Student: The target is a structural protein of Alphalipothrixvirus SFV1, possibly one domain of it: MSLSNYTIYLLKKYLDVEVKGNAINIYNFKRLSVEDLNGYVVITAFFEWGLIRKHYEKLIFIISNQNVTLDIHGMTLRFKGSVNIYSYGDYVTFVIYVYE

The starting design is a 94-residue minibinder: DLLTYEEAREMARAMESALRSLAERLRRAGDEEIARVAERLRASPYRLYNPDGSYIEVRYDAERDDWLPLRPGDRAILERLRSRDGTFNIALAQ

Folding the sequences together gives this model.
């Protein structure tokens, strides 16, 4: 299964997003950080756009045992699933499967 | 990949704010364990890397909206990074 319609709505509201099945391409990618803290994998992704005035946005994933907590612009979503990440310079791809 | 001093500071400010808010929201929702993970990440120092791979360790000080070196001897290095038109890489220290 893929992300809920509400989750995709939030991503598209705050970020430049292209959805291809379970793959989500997010453009204007600036930086990725992946940390292991107390058995949790914490993934942070930063995005930057704009010419004169810069705009920033971030995504935070906290993952343990298939339990995913995702923060988008201060709104927290939870699901069981997997998240795989591929970065390609100025965009990042999240491949996300939702189990529940 | 490489950041200016101002870009790194802006990212740290954004991260500090986001993690504080997230931890608070998780705690209000009863998710204490995950909230502590967010708080631990917020408290983690950063490493500021030169192109040659050497680094200093710093902490983002939200009250000053600036970096604080973990070692007093690194203050001069940090000031050169601030005044330089150059760039550096940044990562969280575990």
């Amino acid at each position: 299964m893929s992300l809920s319609n509400y989750t995709i709505y939030l991503l598209k509201k705050y970020l430049d997003v292209e959805v291809k099945g379970n793959a989500i391409n997010i453009y204007n990618f600036k930086r990725l950080s992946v940390e292991d803290l107390n058995g949790y994998v914490v993934i942070t992704a930063f995005f930057e756009w704009g010419l004169i005035r810069k705009h920033y946005e971030k995504l935070i994933f906290i993952i343990s045992n298939q339990n995913v907590t995702l923060d988008i612009h201060g709104m927290t979503l939870r699901f069981k699933g997997s998240v795989n990440i591929y970065s390609y310079g100025d965009y990042v791809t999240f491949v996300i499967y939702v189990y529940e | 990949d490489l950041l200016t001093y101002e870009e790194a500071r802006e990212m740290a400010r954004a991260m500090e704010s986001a993690l504080r808010s997230l931890a608070e929201r998780l705690r209000r929702a009863g998710d204490e364990e995950i909230a502590r993970v967010a708080e631990r990440l917020r408290a983690s120092p950063y490493r500021l890397y030169n192109p040659d791979g050497s680094y200093i360790e710093v902490r983002y000080d939200a009250e000053r909206d600036d970096w604080l070196p973990l070692r007093p001897g690194d203050r001069a290095i940090l000031e050169r990074l601030r005044s330089r038109d150059g760039t550096f890489n940044i990562a969280l220290a575990q």

Where do they meet?

Tutor: The binder's first two helices lie across target strands carrying Tyr40, Val42, Phe46, Ile60 and Ile62, flanked by charged residues such as Arg31, Asp71 and Arg78. Every structure here, and every gain, loss or tie, is computed rather than measured. Each variant changes the parent, the best binder so far.

Student: Would it bind better or worse after Ala14→Gln/Met15→Val?

Tutor: Worse, by prediction. In helix 1, Gln14 gains packing against target Phe46, Tyr56 and Lys58, but Val15 gives up methionine's hold on target Thr44 and Phe46. Either change could be responsible, and the parent stays.

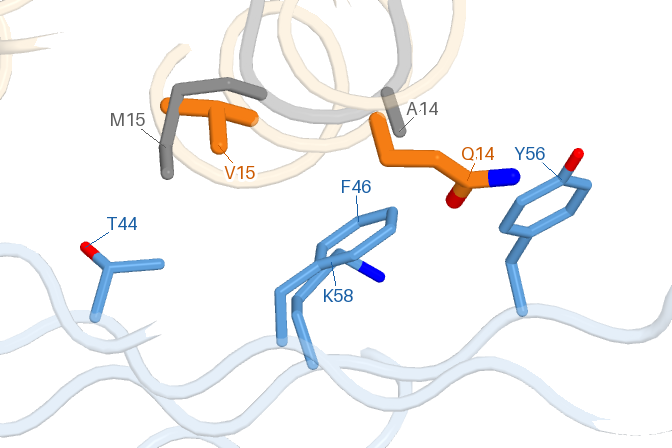
Ala14→Gln/Met15→Val near target Thr44, Phe46, Tyr56 and Lys58, with old side chains gray, new ones orange and target residues blue. These views use one predicted model apiece and draw its polar contacts as dashes; only those that persist from model to model count as bonds in the text.

Student: Can I order Tyr46→Lys without losing binding?

Tutor: Yes, predicted binding improves greatly. This strand residue had no steady contact, and lysine only grazes target Glu35. But the binder shifts, and its Arg47 and Tyr49 gain backbone hydrogen bonds to target Ser33 and Leu32. That strand pairing may explain the gain. This becomes the parent.

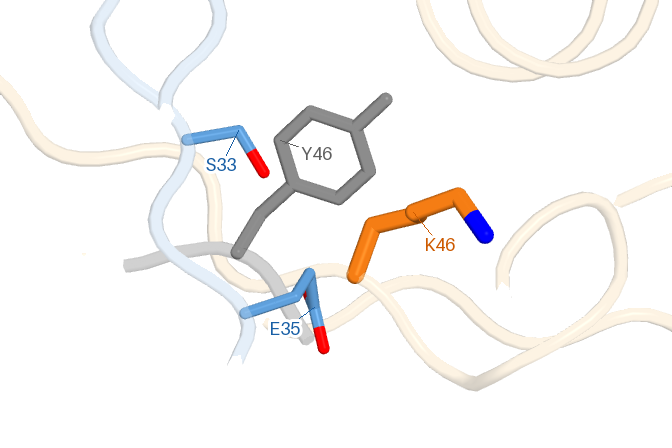
Tyr46→Lys near target Ser33 and Glu35, with the old binder laid onto the new pose.

Student: Is Met11→Leu/Leu41→Ala stronger, weaker or unchanged?

Tutor: Stronger, in the model. Leu11 keeps target Arg31 and Phe46 while trading Lys30 for Tyr56. Ala41, in helix 2, loses target Glu35 and Leu37 but keeps Val42. More compact side chains may seat the helices better. Both are carried forward.

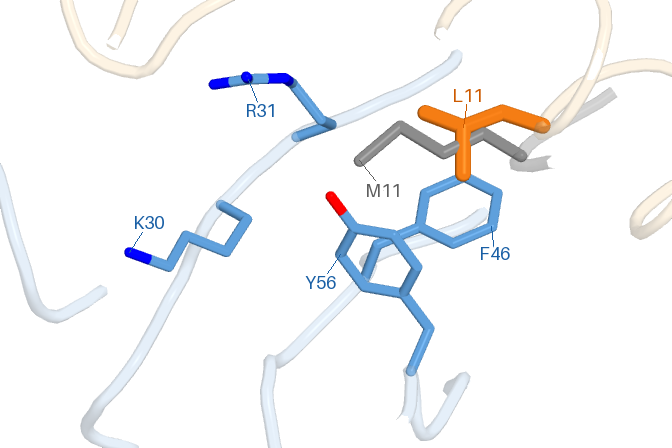
Met11→Leu beside target Lys30, Arg31, Phe46 and Tyr56.

Student: What's the likely effect of Asp31→Tyr?

Tutor: A large predicted loss. This loop aspartate forms a salt bridge with target Arg78. Tyrosine packs there but offers no countercharge, which probably matters. The pose shifts too, and binder Arg47 loses its backbone bond. Asp31 stays.

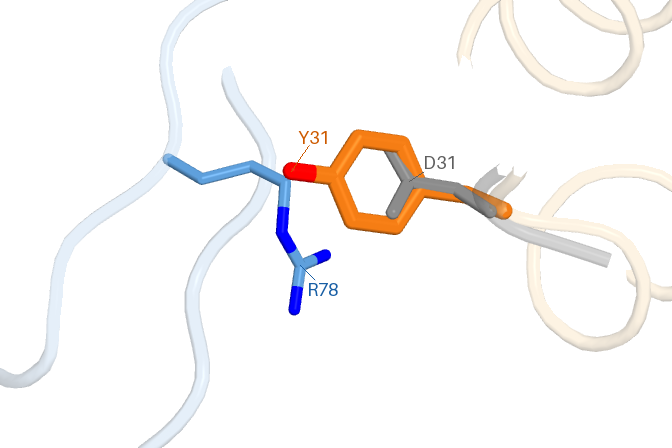
Asp31→Tyr beside target Arg78.

Student: How does Met15→Ala/Leu48→Ile/Glu79→Gly/Ile90→Glu affect complex formation?

Tutor: It is predicted to favour it. Ala15 only brushes target Ser33, Thr44 and Phe46, where methionine packed, while strand residue Ile48 turns glancing contacts into packing on target Arg31 and Ser33. Position 79 makes no steady contact either way, and Glu90 abandons target Val34, Ile43 and Ile85. The binder resettles, its Ala14 reaching target Phe46 and its Leu19 reaching Val42. No single change can take the credit, and all four enter the parent.

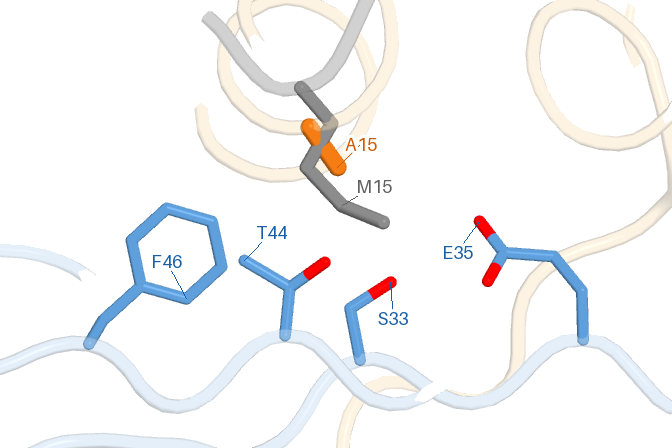
Met15→Ala with target Ser33, Glu35, Thr44 and Phe46.

Student: Does Pro51→Leu/Arg82→Ser compromise binding?

Tutor: Yes, according to the prediction. Loop residue Pro51 packs against target Phe29 and Gly89, with a backbone hydrogen bond to Ser87. Leucine keeps Phe29 and finds Lys30 and Val92, but loses the other two. Binder Arg82 hardly touched the target, so I suspect the loss of proline's rigidity. Neither is kept.

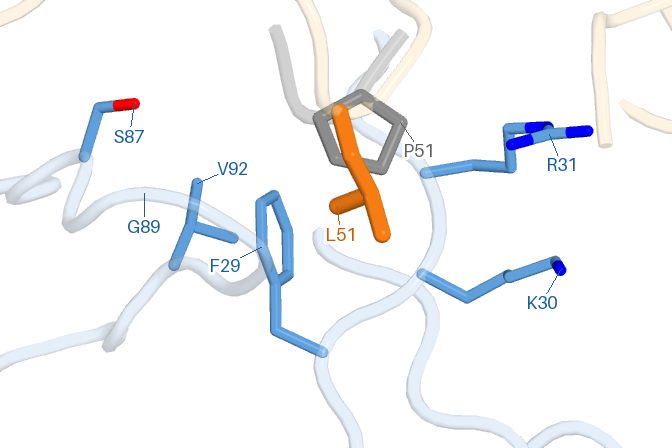
Pro51→Leu among target Phe29, Lys30, Arg31, Ser87, Gly89 and Val92.

Student: Better or worse after Ala18→Ser/Arg84→Ala/Ala91→Ser/Leu92→Val?

Tutor: Neither, predicted binding is similar. Ser18 rests on target Lys58 as alanine did, and positions 84 and 91 make at most fleeting contacts. Val92 loses target Val83, apparently a dispensable contact. The parent stays.

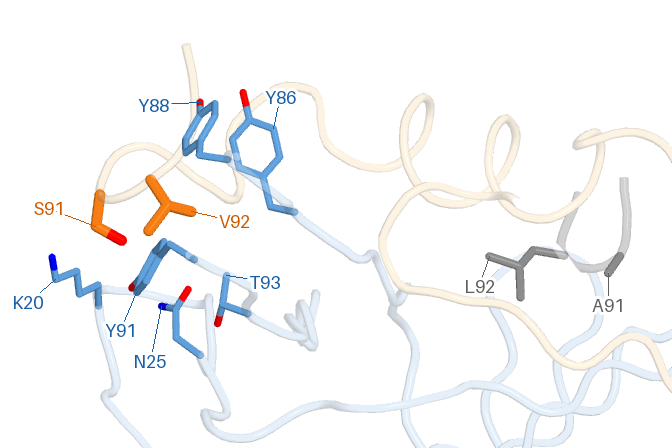
Leu92→Val/Ala91→Ser with target Lys20, Asn25, Tyr86, Tyr88, Tyr91 and Thr93, the old binder laid onto the new pose.

Student: Is Arg47→Gly/Ile48→His safe to order?

Tutor: No, binding is expected to drop sharply. Gly47 keeps the backbone bond to target Val34, while His48 keeps target Ser33 but loses Arg31. Glycine is flexible and histidine favours strands less than isoleucine, so the paired strand may loosen. Both are dropped.

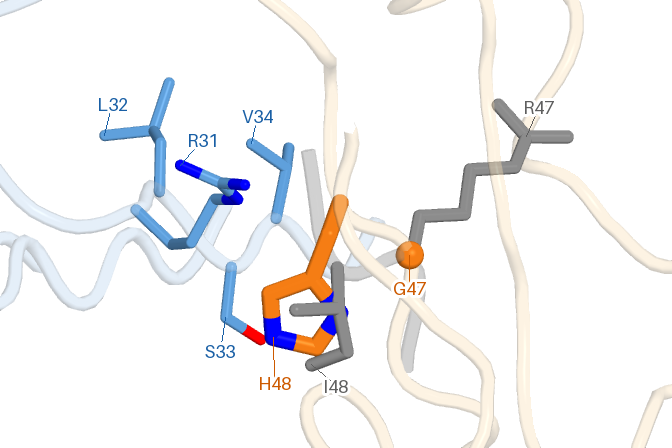
Arg47→Gly/Ile48→His along target Arg31, Leu32, Ser33 and Val34.

Student: Sort Arg82→Met: stronger, weaker or no change?

Tutor: No change is predicted. This helix 3 arginine only skims target Asn84 and Tyr86, and methionine makes no steady contact, so little seems at stake. The parent stands.

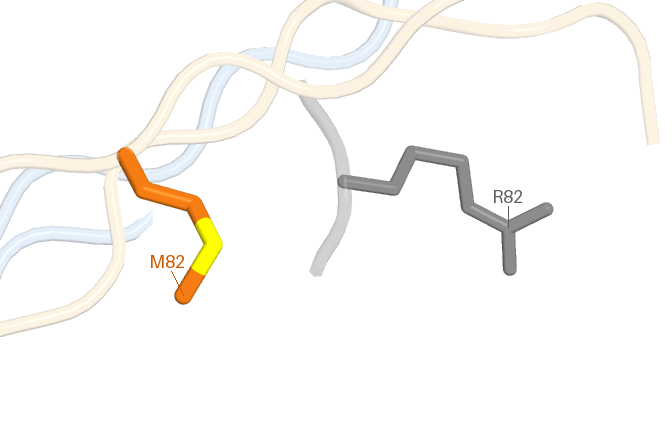
Arg82→Met, with the old binder laid onto the new pose and no target residue close enough to draw.

Student: What should I expect from Ala15→Leu/Asp31→Gly/Ile34→Leu/Lys46→Glu?

Tutor: A steep loss in computed binding. Leu15 packs on target Ser33, Thr44 and Phe46, and Leu34 swaps target Ile62 and Thr69 for Tyr40. Gly31 loses the salt bridge to target Arg78. The parent's Lys46 now forms one with target Glu35, and Glu46, despite new hydrogen bonds, puts like charges together there. The two lost bridges are plausible causes, and nothing is kept.

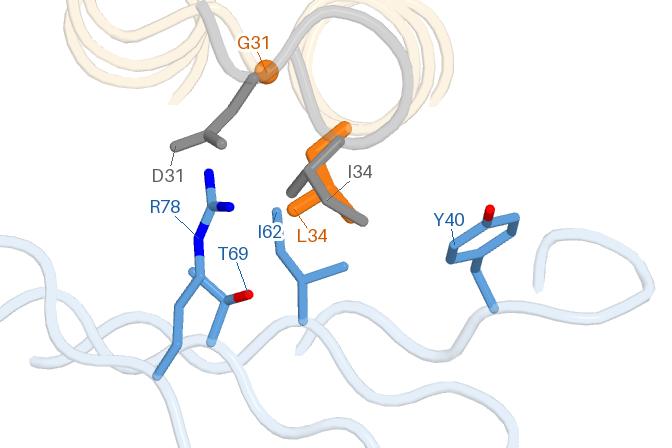
Ile34→Leu/Asp31→Gly near target Tyr40, Ile62, Thr69 and Arg78.

Student: Predict the outcome of Glu7→Asp/Ala41→Ser/Arg47→Asn/Tyr49→Leu.

Tutor: The complex is predicted to be strongly disfavoured. The shorter Asp7 loses salt bridges to target Lys30 and Arg31, and Asn47 loses the backbone bond to target Val34. Ser41 gains a hydrogen bond to target Glu35, and Leu49 preserves tyrosine's contacts with target Leu32 and Val34. That points to positions 7 and 47, though the whole pose moves. The parent stays.

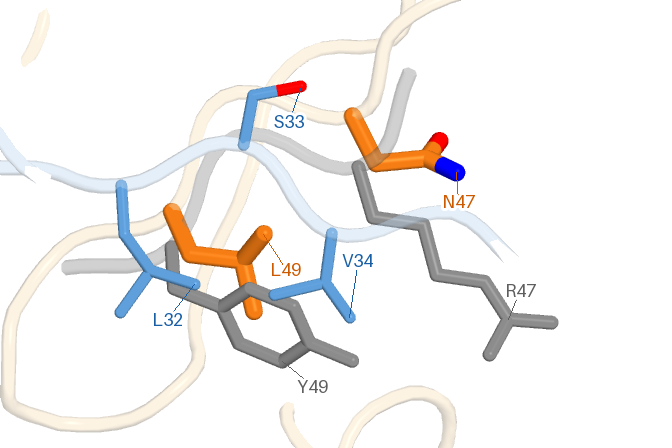
Tyr49→Leu/Arg47→Asn along target Leu32, Ser33 and Val34.

Student: Does Lys46→Glu/Arg84→Gln cost any binding?

Tutor: Yes, it is modelled as weaker. Position 84 has no steady contact before or after, while Glu46 loses lysine's packing and salt bridge with target Glu35. Charge reversal beside that acid is the likely cause, and neither change is kept.

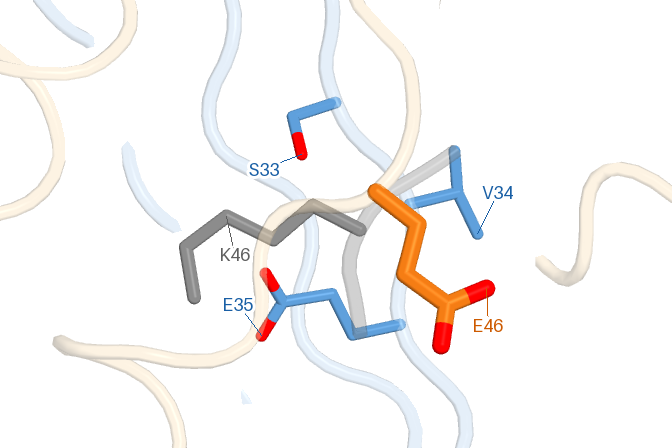
Lys46→Glu near target Ser33, Val34 and Glu35.

Student: Better or worse with Glu7→Ile/Ala41→Lys/Arg82→Met/Arg84→Thr?

Tutor: Predicted to be far worse, with no reliable pose to read contacts from. Ile7 cannot form salt bridges with target Lys30 and Arg31, and Lys41 may crowd target Val42. Met82 was tolerated alone, and position 84 lacked steady contacts. The parent stays.

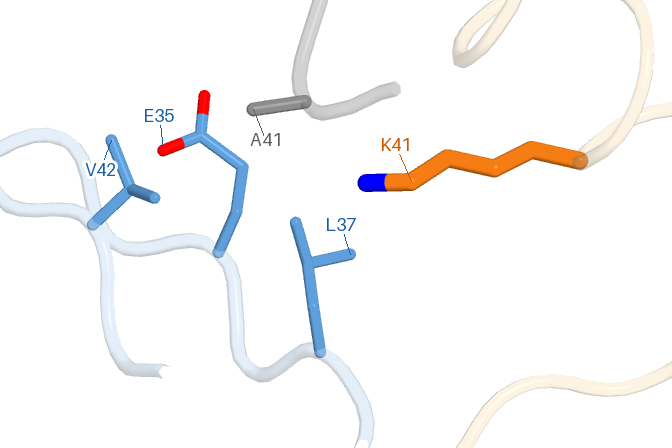
Ala41→Lys near target Glu35, Leu37 and Val42, with the variant laid onto the parent's pose.

Student: Could I order Ala15→Tyr/Leu92→Ala and keep binding?

Tutor: No, predicted binding falls a long way. Tyr15 packs on target Ser33, Thr44 and Phe46, but binder Ala14, Leu19 and Ala41 each lose a contact. Ala92 loses target Val83, as valine did without evident cost, so the ring may be propping the helices away. Both are set aside.

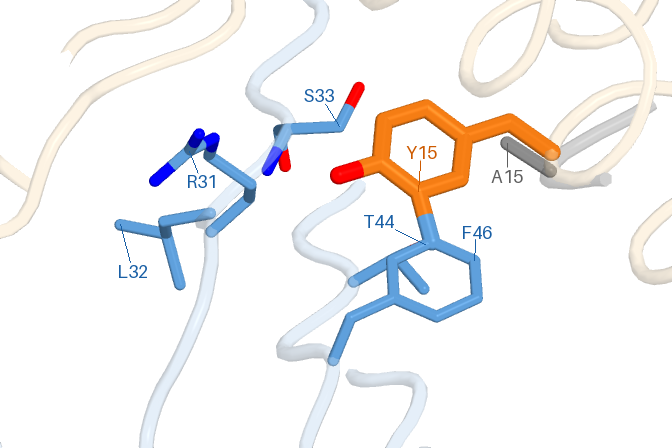
Ala15→Tyr among target Arg31, Leu32, Ser33, Thr44 and Phe46.

Student: Which bin for Leu2→Ala/Pro51→Ala/Phe88→Asp/Ala91→Phe: stronger, weaker or unchanged?

Tutor: Much weaker, as modelled. Ala2 loses a faint touch on target Arg31, and Ala51 loses all of proline's contacts. In helix 4, Asp88 trades packing on target Ile85 for a backbone bond to Lys30, and Phe91 reaches target Arg31 as the pose shifts. Lost packing at 51 and 88 may outweigh these additions. The parent stays.

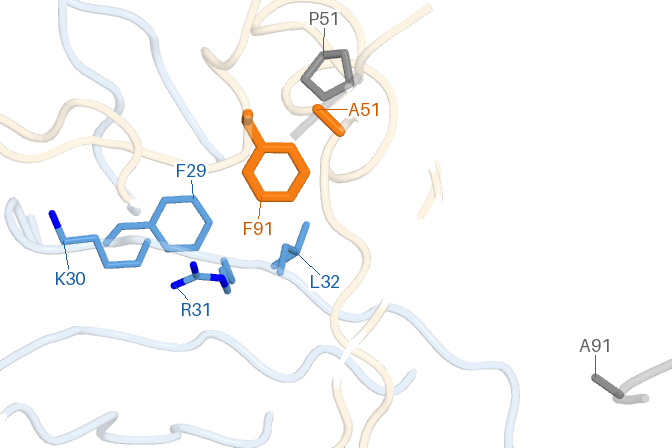
Pro51→Ala/Ala91→Phe near target Phe29, Lys30, Arg31 and Leu32, with the old binder laid onto the new pose.

Student: What is Leu3→Asn/Leu19→Arg/Lys46→Val/Arg82→Trp likely to do?

Tutor: Cause a large predicted loss, leaving no trustworthy pose. In the parent, Leu3 packs on target Arg31, Leu19 on Val42, and Lys46 pairs with Glu35, while Arg82 is peripheral. Arg19 could bury a charge and Val46 removes a useful one, but the causes cannot be separated. None is kept.

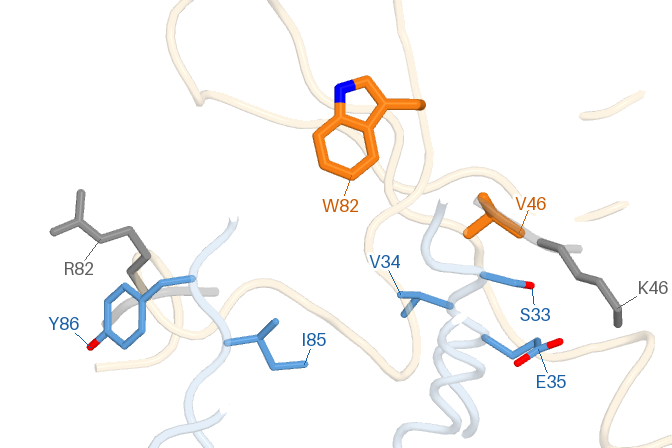
Lys46→Val/Arg82→Trp near target Ser33, Val34, Glu35, Ile85 and Tyr86, with the variant laid onto the parent's pose.

Student: And Val37→Thr, for complex formation?

Tutor: It is predicted to leave it unaffected. Threonine has nearly valine's shape and packs on target Tyr40 from helix 2 just as valine does, so shape seems to suffice. The parent stays.

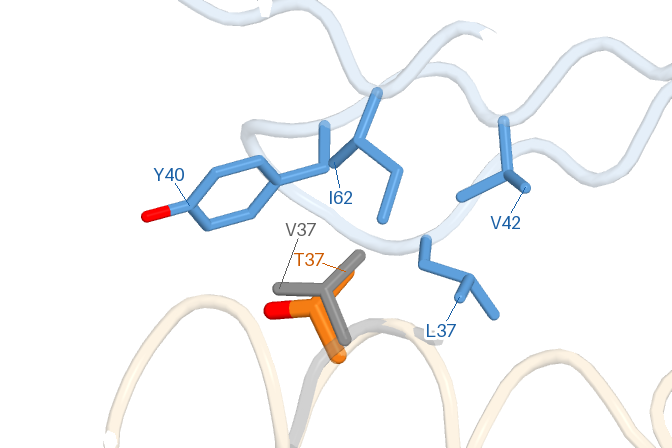
Val37→Thr with target Leu37, Tyr40, Val42 and Ile62.

Student: Which design is best overall?

Tutor: The parent carrying Met11→Leu/Met15→Ala/Leu41→Ala/Tyr46→Lys/Leu48→Ile/Glu79→Gly/Ile90→Glu. It is predicted to bind far better than the start, with a confidently modelled interface: DLLTYEEARELARAAESALRSLAERLRRAGDEEIARVAERARASPKRIYNPDGSYIEVRYDAERDDWLPLRPGDRAILGRLRSRDGTFNEALAQ

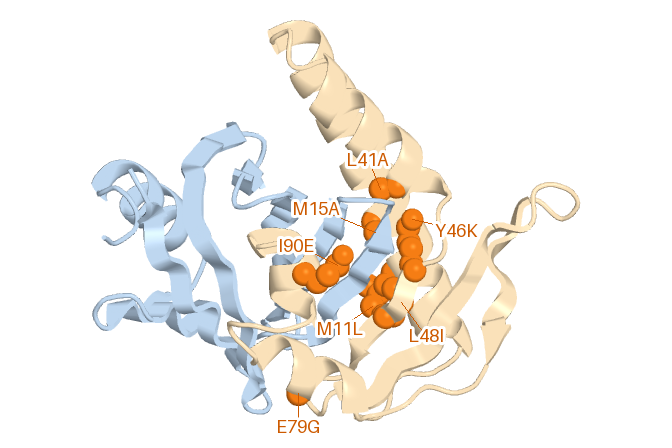
The final complex, with the target pale blue, the binder pale orange and side chains that differ from the start as orange spheres.

Student: So what does this target want?

Tutor: The predictions favour a binder strand whose Arg47 and Tyr49 pair through the backbone with target Val34 and Leu32, supported by branched Ile48 and followed by Pro51. They favour complementary charges: binder Lys46 at target Glu35, Asp31 at Arg78, and Glu7 at Lys30 and Arg31. Binder Arg25 also pairs with target Asp71, though it is never varied.

On the helices, nonpolar Leu11, Leu19, Leu22 and Ile34 cover target Phe46, Val42, Ile60 and Ile62, and small side chains seem to suit binder positions 15 and 41, although that evidence comes from combined changes. Positions 37 and 82 tolerate threonine and methionine respectively. The predictions argue against an acid at 46, losing the acid at 7 or 31, adding bulk at 15, and loosening the strand or the loop after it.